Mutational analysis of a minibinder against 7-methyl-GTP pyrophosphatase

The target is the 7-methyl-GTP pyrophosphatase of Aliivibrio fischeri, with the sequence: MQSKLILASTSPFRKEILSKIQLDFDAISPVCDETPLKNESPINLVTRLAETKANSCGIEDPNYLIIGSDQVCVINEKIVGKPLTREKAVQQLEEASGHKITFYTGLSVFNTTTKQADTICEEFNVYFRQLTRKQIENYVDKEEPFYCAGSFKCEGLGIALFEKLEGKDPNTLIGLPLISLIDMLEKQGLNVL

The starting design, an 83-residue minibinder, is the initial template: SLSPKERKERAEAFRHFLRKFLGDPELVREFLEREGDDSPIFQELVEIFFRYLERQGNSHSGAFDEDFKEEIRRKIRRYLASQ

Predicted starting complex, target first:
């Protein structure tokens, strides 16, 4: 009997990414505490939360593969969130200007038959151009990226902010490492092709 | 716990969402004319909005799905109808 696939997220962007592999799945919102632990590194945070989410869907039956994921954006060694305001968006982009920023994405596949999780962290780097404050303000006023960690939209005008993008998989920047997930699912006997 | 500044910022972010993304400007105007930050329904909707944002994680698309927008519209309409 082939395992049933569950995404431990109801976010529309993760659902859209997973849909690309053309397998049936259910999306379930995990119930867990996402509070960072004291002095927790970005890598430890996203791997712990990815694994916790995969284990927090209330599924006790065997024959499921449950996908958990979590992501943080790091600018100048600090985890940053959604700016929510124009002022904070401008500030985040000034801090990113001329620097490499890194997205850390945790990914976990929990097998309910074996009760084992396979968990990884995948990095994605965004190298920002040197930007003047005026350029940053113009971008923010055009895109209003107030709900995007790092204060840019990766699939829009944000391309004008970058010197280069560096990573294994563009889906990882959006929020789900799909190339890696395909490998992890195949190791568990769920073949995409 | 949230500071007073953080609560104000969350309220402003929710108002921006309503005005820019909800897609029913008359509904938004009627609701915001009636309800300020201290209103229980306003506080409830802010909480719903931020739980939605948390479930999205650190999204870079900036999009809101239509089912979520309709949920918010329906809650506001139901509230206004009960007044």
């Amino acid at each position: 009997m082939q395992s049933k696939l569950i995404l431990a997220s109801t976010s529309p962007f993760r659902k859209e990414i997973l849909s690309k592999i053309q397998l049936d799945f259910d999306a379930i919102s995990p119930v867990c505490d996402e509070t960072p632990l004291k002095n927790e590194s970005p890598i430890n945070l996203v791997t712990r939360l990815a694994e916790t989410k995969a284990n927090s869907c209330g599924i006790e039956d065997p024959n499921y593969l449950i996908i958990g994921s979590d992501q943080v954006c790091v600018i100048n060694e600090k985890i940053v969130g959604k700016p929510l305001t124009r002022e904070k968006a401008v500030q985040q982009l000034e801090e990113a200007s001329g620097h490499k920023i890194t997205f850390y994405t945790g990914l976990s596949v929990f097998n309910t038959t074996t009760k084992q999780a396979d968990t990884i962290c995948e990095e994605f780097n965004v190298y920002f151009r040197q930007l003047t404050r005026k350029q940053i303000e113009n971008y923010v006023d055009k895109e209003e990226p107030f709900y995007c960690a790092g204060s840019f939209k990766c699939e829009g005008l944000g391309i004008a902010l970058f010197e280069k993008l560096e990573g294994k998989d563009p889906n990882t920047l959006i929020g789900l490492p799909l190339i890696s997930l395909i490998d992890m699912l195949e190791k568990q006997g769920l073949n995409v092709l | 716990s949230l500071s007073p500044k953080e609560r104000k910022e969350r309220a402003e972010a929710f108002r921006h969402f309503l005005r820019k993304f909800l897609g029913d400007p008359e509904l938004v105007r009627e609701f915001l004319e009636r309800e300020g930050d201290d209103s229980p329904i306003f506080q409830e909707l802010v909480e719903i909005f931020f739980r939605y944002l948390e479930r999205q994680g650190n999204s870079h698309s900036g999009a809101f799905d239509e089912d979520f927008k309709e949920e918010i519209r329906r809650k506001i309409r139901r509230y206004l109808a009960s007044q």

All structures and effects described here come from computational prediction, not measurement, and real binding may differ.

Mutation of Arg55 to His, in helix 3 of the binder, is predicted to be neutral. The arginine only grazes the target's Ser29, and the histidine has similarly faint contact with the target's Ser29 and Glu34, which suggests a peripheral position. Some packing is lost at the binder's His60 and Asp65 without evident cost, and the template is unchanged.

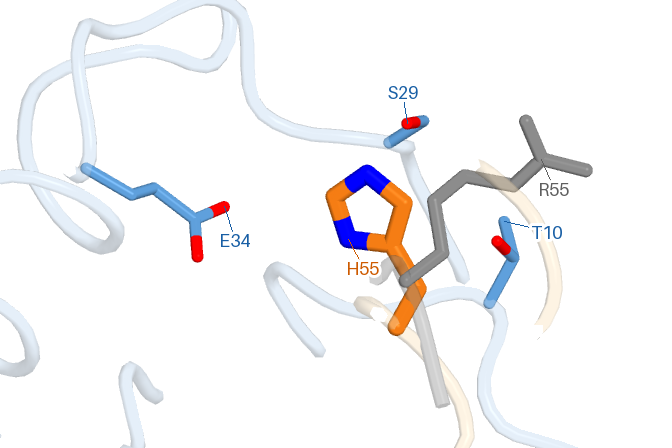
Arg55 to His beside the target's Thr10, Ser29 and Glu34, with the old side chain in gray, the new one in orange and target residues in blue. The close-ups each come from a single predicted structure, whose polar contacts are dashed; a bond that most other predictions lack is treated as absent in the text.

Combining Phe17 to Arg in helix 1 with Leu53 to Phe in helix 3 is predicted to be strongly deleterious. In the template, the backbone of Phe17 hydrogen bonds to the target's Tyr147, while Leu53 lightly touches the target's Lys82, Leu84 and Tyr147. The mutant cannot be placed reliably on the target. A charge in place of a hydrophobic ring, or extra bulk at position 53, may disturb the helices, but the two effects cannot be separated.

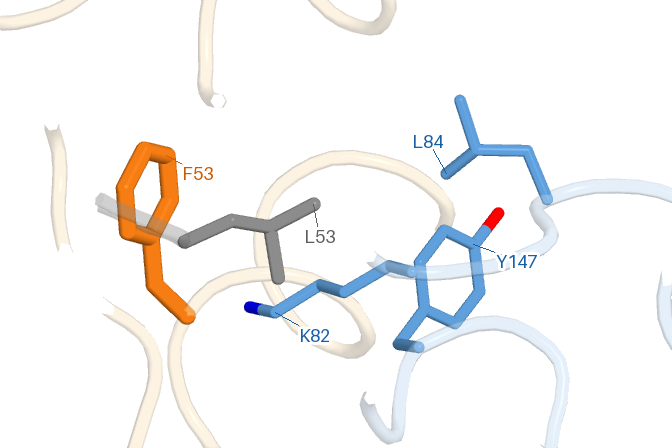
Leu53 to Phe, with the target's Lys82, Leu84 and Tyr147.

For Arg55 to Met together with Phe64 to Tyr, the prediction is also strongly deleterious, and no dependable binding mode emerges. Phe64, in the binder's loop after helix 3, normally rests against the target's Tyr147. Since the peripheral position 55 accepts histidine, the added hydroxyl at position 64 is the likelier cause, although the methionine cannot be excluded.

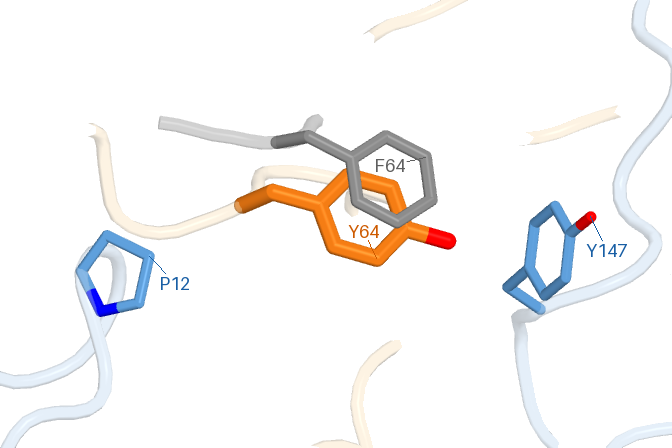
Phe64 to Tyr, with the target's Pro12 and Tyr147.

In the same loop, His60 to Asn is predicted to be beneficial. The histidine lies against the target's Phe103, Ala149 and Cys154, bonding to the Ala149 backbone through its side chain and to the Cys154 backbone through its own. The asparagine side chain hydrogen bonds to the target's backbone at Ala149, Phe152 and Cys154 and retains the packing against Phe103, while its main chain bonds to the target's Gln71. A compact amide, able to donate and accept hydrogen bonds, seems well matched to these backbone groups. This apparently outweighs the contacts lost by the binder's Ala13 and Asn58, and the mutant becomes the template.

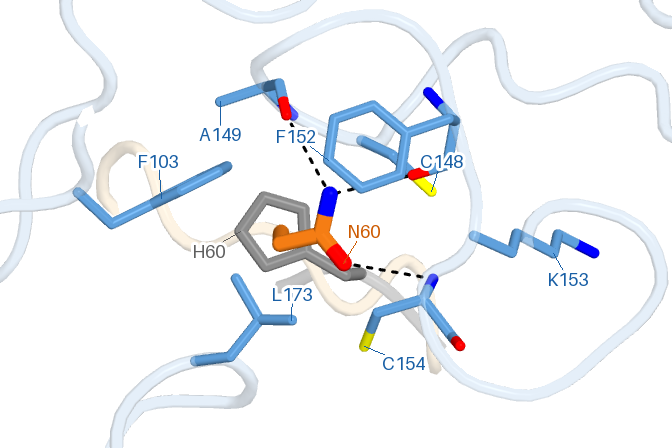
His60 to Asn, among target residues including Phe103, Ala149, Phe152 and Cys154.

A mutant carrying Ala13 to Gly in helix 1 and Arg29 to Gln in helix 2 is predicted to be deleterious. Position 13 keeps its backbone hydrogen bond to the target's Tyr147, and position 29 has no persistent contact in either form. However, the binder's His16 loses its hydrogen bonds to the target's Glu144 and Tyr147, and new contacts from the binder's Glu12 and Leu53 do not appear to compensate. Glycine, a poor helix former, may loosen helix 1.

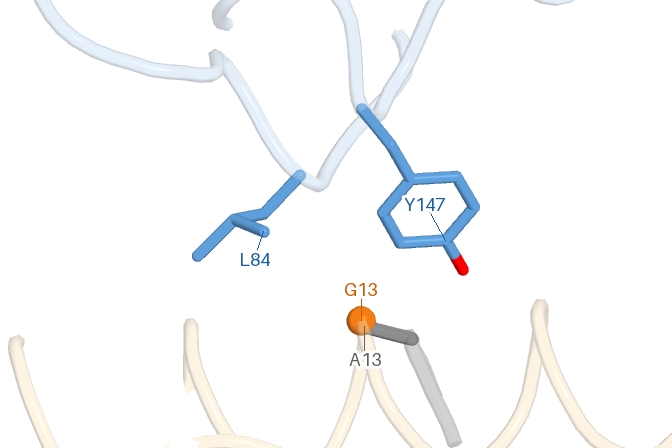
Ala13 to Gly, with the target's Leu84 and Tyr147.

Glu30 to Arg, in helix 2, is predicted to be neutral. Neither side chain engages the target consistently, which probably explains why a charge reversal is tolerated. The template keeps its glutamate.

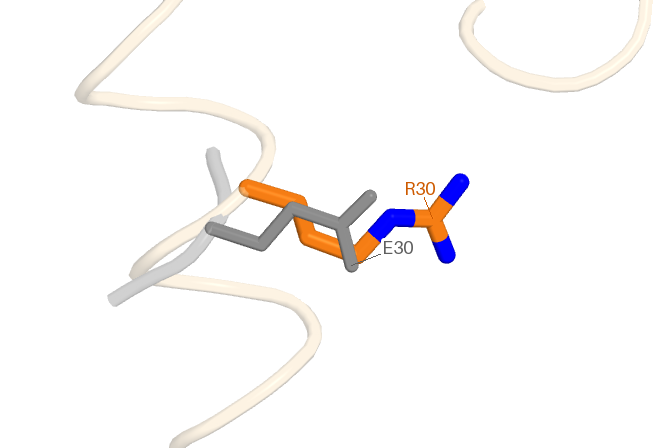
Glu30 to Arg, with no target residue near enough to be drawn.

Changing Phe17 to Tyr and Lys20 to Ile, both in helix 1, has a strongly deleterious predicted effect. The template's Phe17 bonds through its backbone to the target's Tyr147, and its Lys20 forms a salt bridge with the target's Glu144. The mutant's placement is too uncertain for contacts to be assigned. Isoleucine cannot form that salt bridge, but both mutants that replace Phe17 fare badly, so either mutation could be responsible.

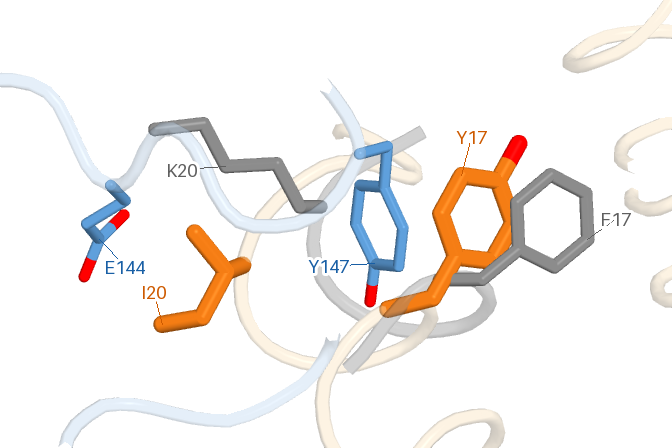
Phe17 to Tyr and Lys20 to Ile, with the target's Glu144 and Tyr147.

The loop mutations Gly62 to Leu and Phe64 to Thr are together predicted to be strongly deleterious. Thr64 gives up the ring's packing against the target's Tyr147 and merely brushes the target's Phe13, while Leu62 presses on the tyrosine that glycine had scarcely reached. The binder shifts, and although its Asn60 finds new packing, both Ser59 and Asn60 lose their hydrogen bonds to the target's Ala149. The leucine thus seems no substitute for the aromatic ring, and may itself displace the loop.

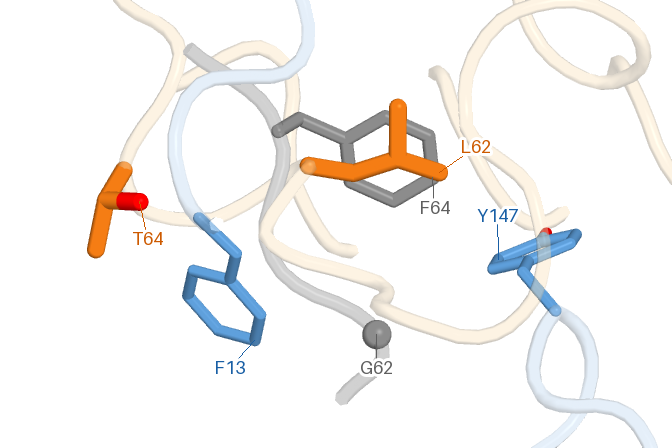
Gly62 to Leu and Phe64 to Thr, with the target's Phe13 and Tyr147 and the old binder superimposed on the new pose.

Leu53 to Gln, paired with Ala63 to Ser in the loop, is predicted to be deleterious. In the current template Leu53 sits against the target's Tyr147, whereas the glutamine hydrogen bonds to the target's Lys82. Position 63 stays in marginal contact around the target's Pro12. The polar bond may be a poor exchange for hydrophobic packing, though neither mutation is tested alone.

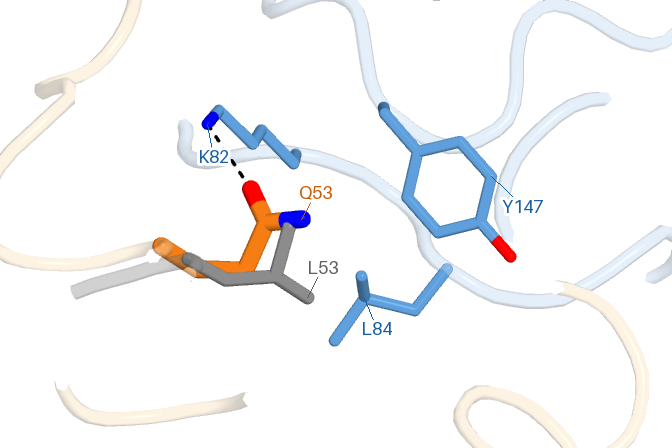
Leu53 to Gln, with the target's Lys82, Leu84 and Tyr147.

Ser59 to Leu with Asn60 to Ile also gives a deleterious prediction. Ser59 contacts the target's Phe13 and shares a main-chain hydrogen bond with its Ala149, but the leucine makes only glancing contacts. Ile60 still lies against the target's Phe103, Phe152 and Cys154 and reaches Leu173, yet has none of the asparagine's hydrogen bonds. Filling this site with nonpolar surface appears insufficient.

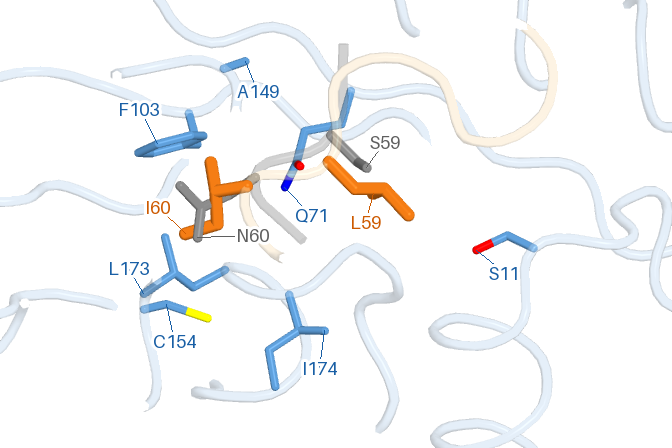
Ser59 to Leu and Asn60 to Ile, among target residues including Gln71, Phe103, Ala149, Cys154 and Leu173.

On its own, Ala13 to Gly is predicted to be deleterious. Its backbone bond to the target's Tyr147 again survives, and the binder's His16 again loses its bonds to the target's Glu144 and Tyr147. The glycine therefore suffices to produce the loss seen earlier alongside Arg29 to Gln. Alanine plausibly steadies the helix and so positions His16, one turn away.

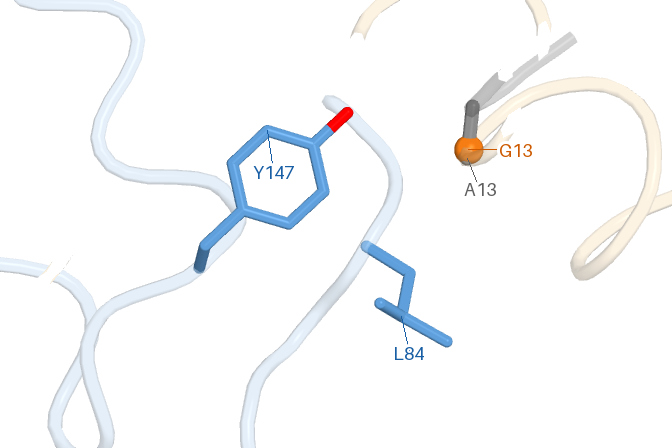
Ala13 to Gly, beside the target's Leu84 and Tyr147.

The combination of Asn58 to His and Asn60 to Leu is predicted to be strongly deleterious. His58 replaces loose contacts with packing against the target's Gln71, Val72 and Ala149 and a hydrogen bond to the Gln71 backbone. Leu60, like isoleucine, occupies the site by the target's Phe103 without hydrogen bonding. This shared loss points to a need for polar groups at position 60, although the contacts do not explain why this mutant suffers more.

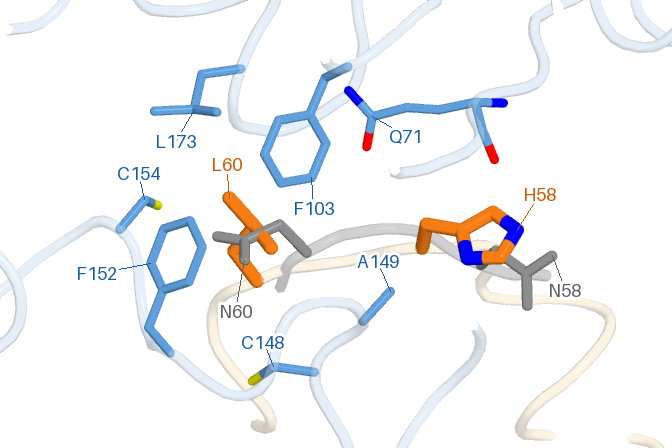
Asn58 to His and Asn60 to Leu, among target residues including Gln71, Phe103, Ala149 and Phe152.

Phe21 to Ile in helix 1, together with Ser61 to Asp in the loop, is predicted to be beneficial. Isoleucine preserves the packing against the target's Tyr147. Aspartate keeps the serine's contact with the target's Phe13 and adds a hydrogen bond to its Ser11. Nearby, the binder's Ser59 gains contact with the target's Gln71, while the binder's Gly57 loses its backbone bond to the target's Lys82. The carboxylate, an acceptor with longer reach than serine, is a plausible source of the gain, but its contribution is not isolated. Both mutations enter the template.

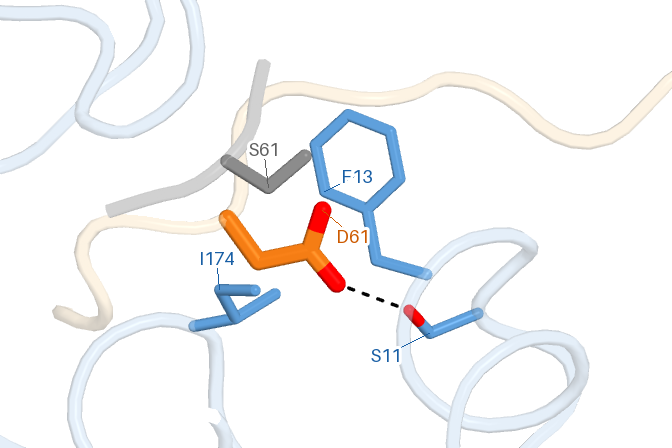
Ser61 to Asp, with the target's Ser11, Phe13 and Ile174.

For Ser59 to Asn with Gly62 to Leu, the predicted effect is strongly deleterious. Asn59 keeps the main-chain bond to the target's Ala149 and trades packing against its Gln71 for a hydrogen bond to its Arg14, and Leu62 again meets the target's Tyr147. Despite some other gains, the binder's Asp61 and Asp65 lose their hydrogen bonds to the target's Ser11 and Thr10, respectively. Both mutants containing Leu62 do very poorly, suggesting that the loop needs glycine's small size or backbone freedom.

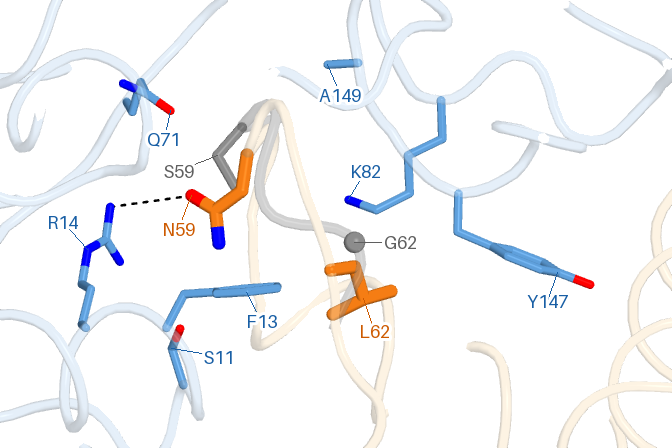
Ser59 to Asn and Gly62 to Leu, among target residues including Arg14, Gln71, Tyr147 and Ala149.

Glu54 to Asn in helix 3 and Leu80 to Phe in helix 4 are jointly predicted to be neutral. Position 54 loses only a faint contact with the target's Glu34, and position 80 makes no lasting contact before or after. Neither mutation is retained.

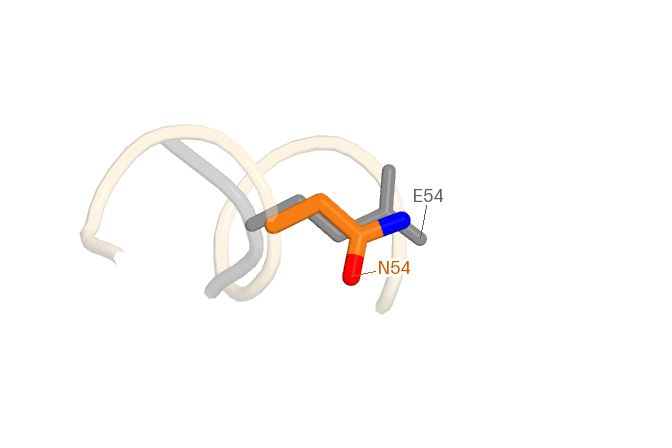
Glu54 to Asn, with no target residue close enough to be shown.

Arg10 to His in helix 1, with Ala63 to Gly in the loop, is predicted to be beneficial. Position 10 has no stable target contact in either form, and glycine largely relinquishes the alanine's packing against the target's Pro12 and Phe13. However, the backbone of the binder's Asp61 gains a hydrogen bond to the target's Lys82. Greater flexibility may let the loop settle more favorably, though an indirect effect of His10 remains possible. Both mutations are kept.

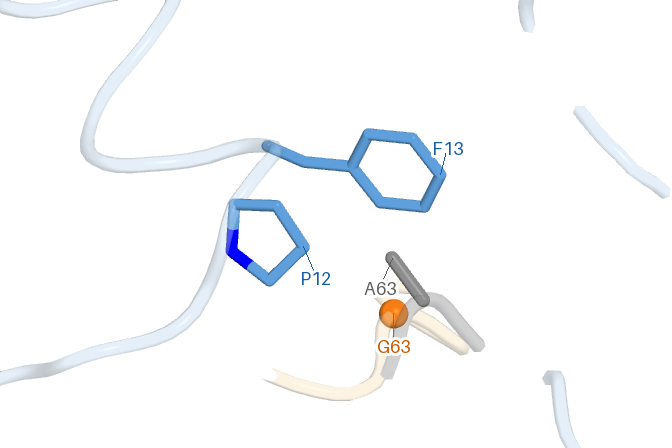
Ala63 to Gly, with the target's Pro12 and Phe13.

The best design overall thus carries Arg10 to His, Phe21 to Ile, His60 to Asn, Ser61 to Asp and Ala63 to Gly. It is predicted to be far better than the starting design, with a confidently modelled interface, and has the sequence: SLSPKERKEHAEAFRHFLRKILGDPELVREFLEREGDDSPIFQELVEIFFRYLERQGNSNDGGFDEDFKEEIRRKIRRYLASQ

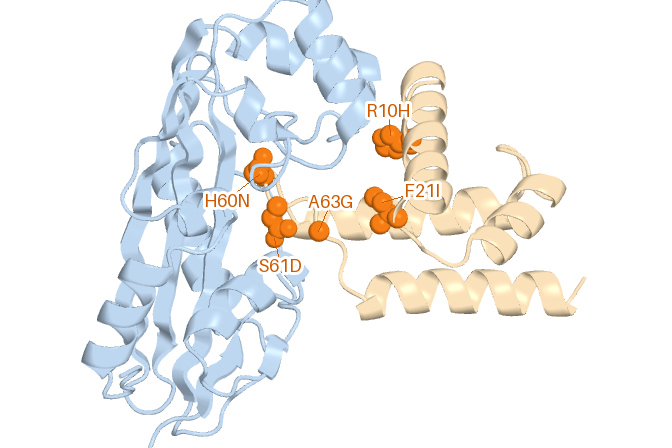
The final complex, with the target in pale blue, the binder in pale orange and side chains that differ from the start as orange spheres.

Taken together, the predictions favor a binder that surrounds the target's Tyr147 with hydrophobic side chains, here Ile21, Phe49, Leu53 and Phe64, while Phe50 covers the target's Leu84. Helix 1 adds polar contacts: His16 bonds to the target's Glu144 and Tyr147, and Glu9 and Lys20 form salt bridges with the target's Lys88 and Glu144, respectively. In the binder's loop, small polar residues are preferred, with Ser59 and Asn60 bonding to the target's backbone, Asp61 to its Ser11 and Asp65 to its Thr10. The amide at position 60 has the most direct support.

The predictions disfavor glycine at helical position 13, although it is accommodated at loop positions 62 and 63. On the less certain evidence of paired mutations, they also disfavor aliphatic residues at position 60, larger residues at 59 and 62, more polar residues at 53 and 64, and replacement of Phe17 or Lys20. Added contacts seem to help little when they come at the expense of the loop's hydrogen bonds or the packing around the target's Tyr147.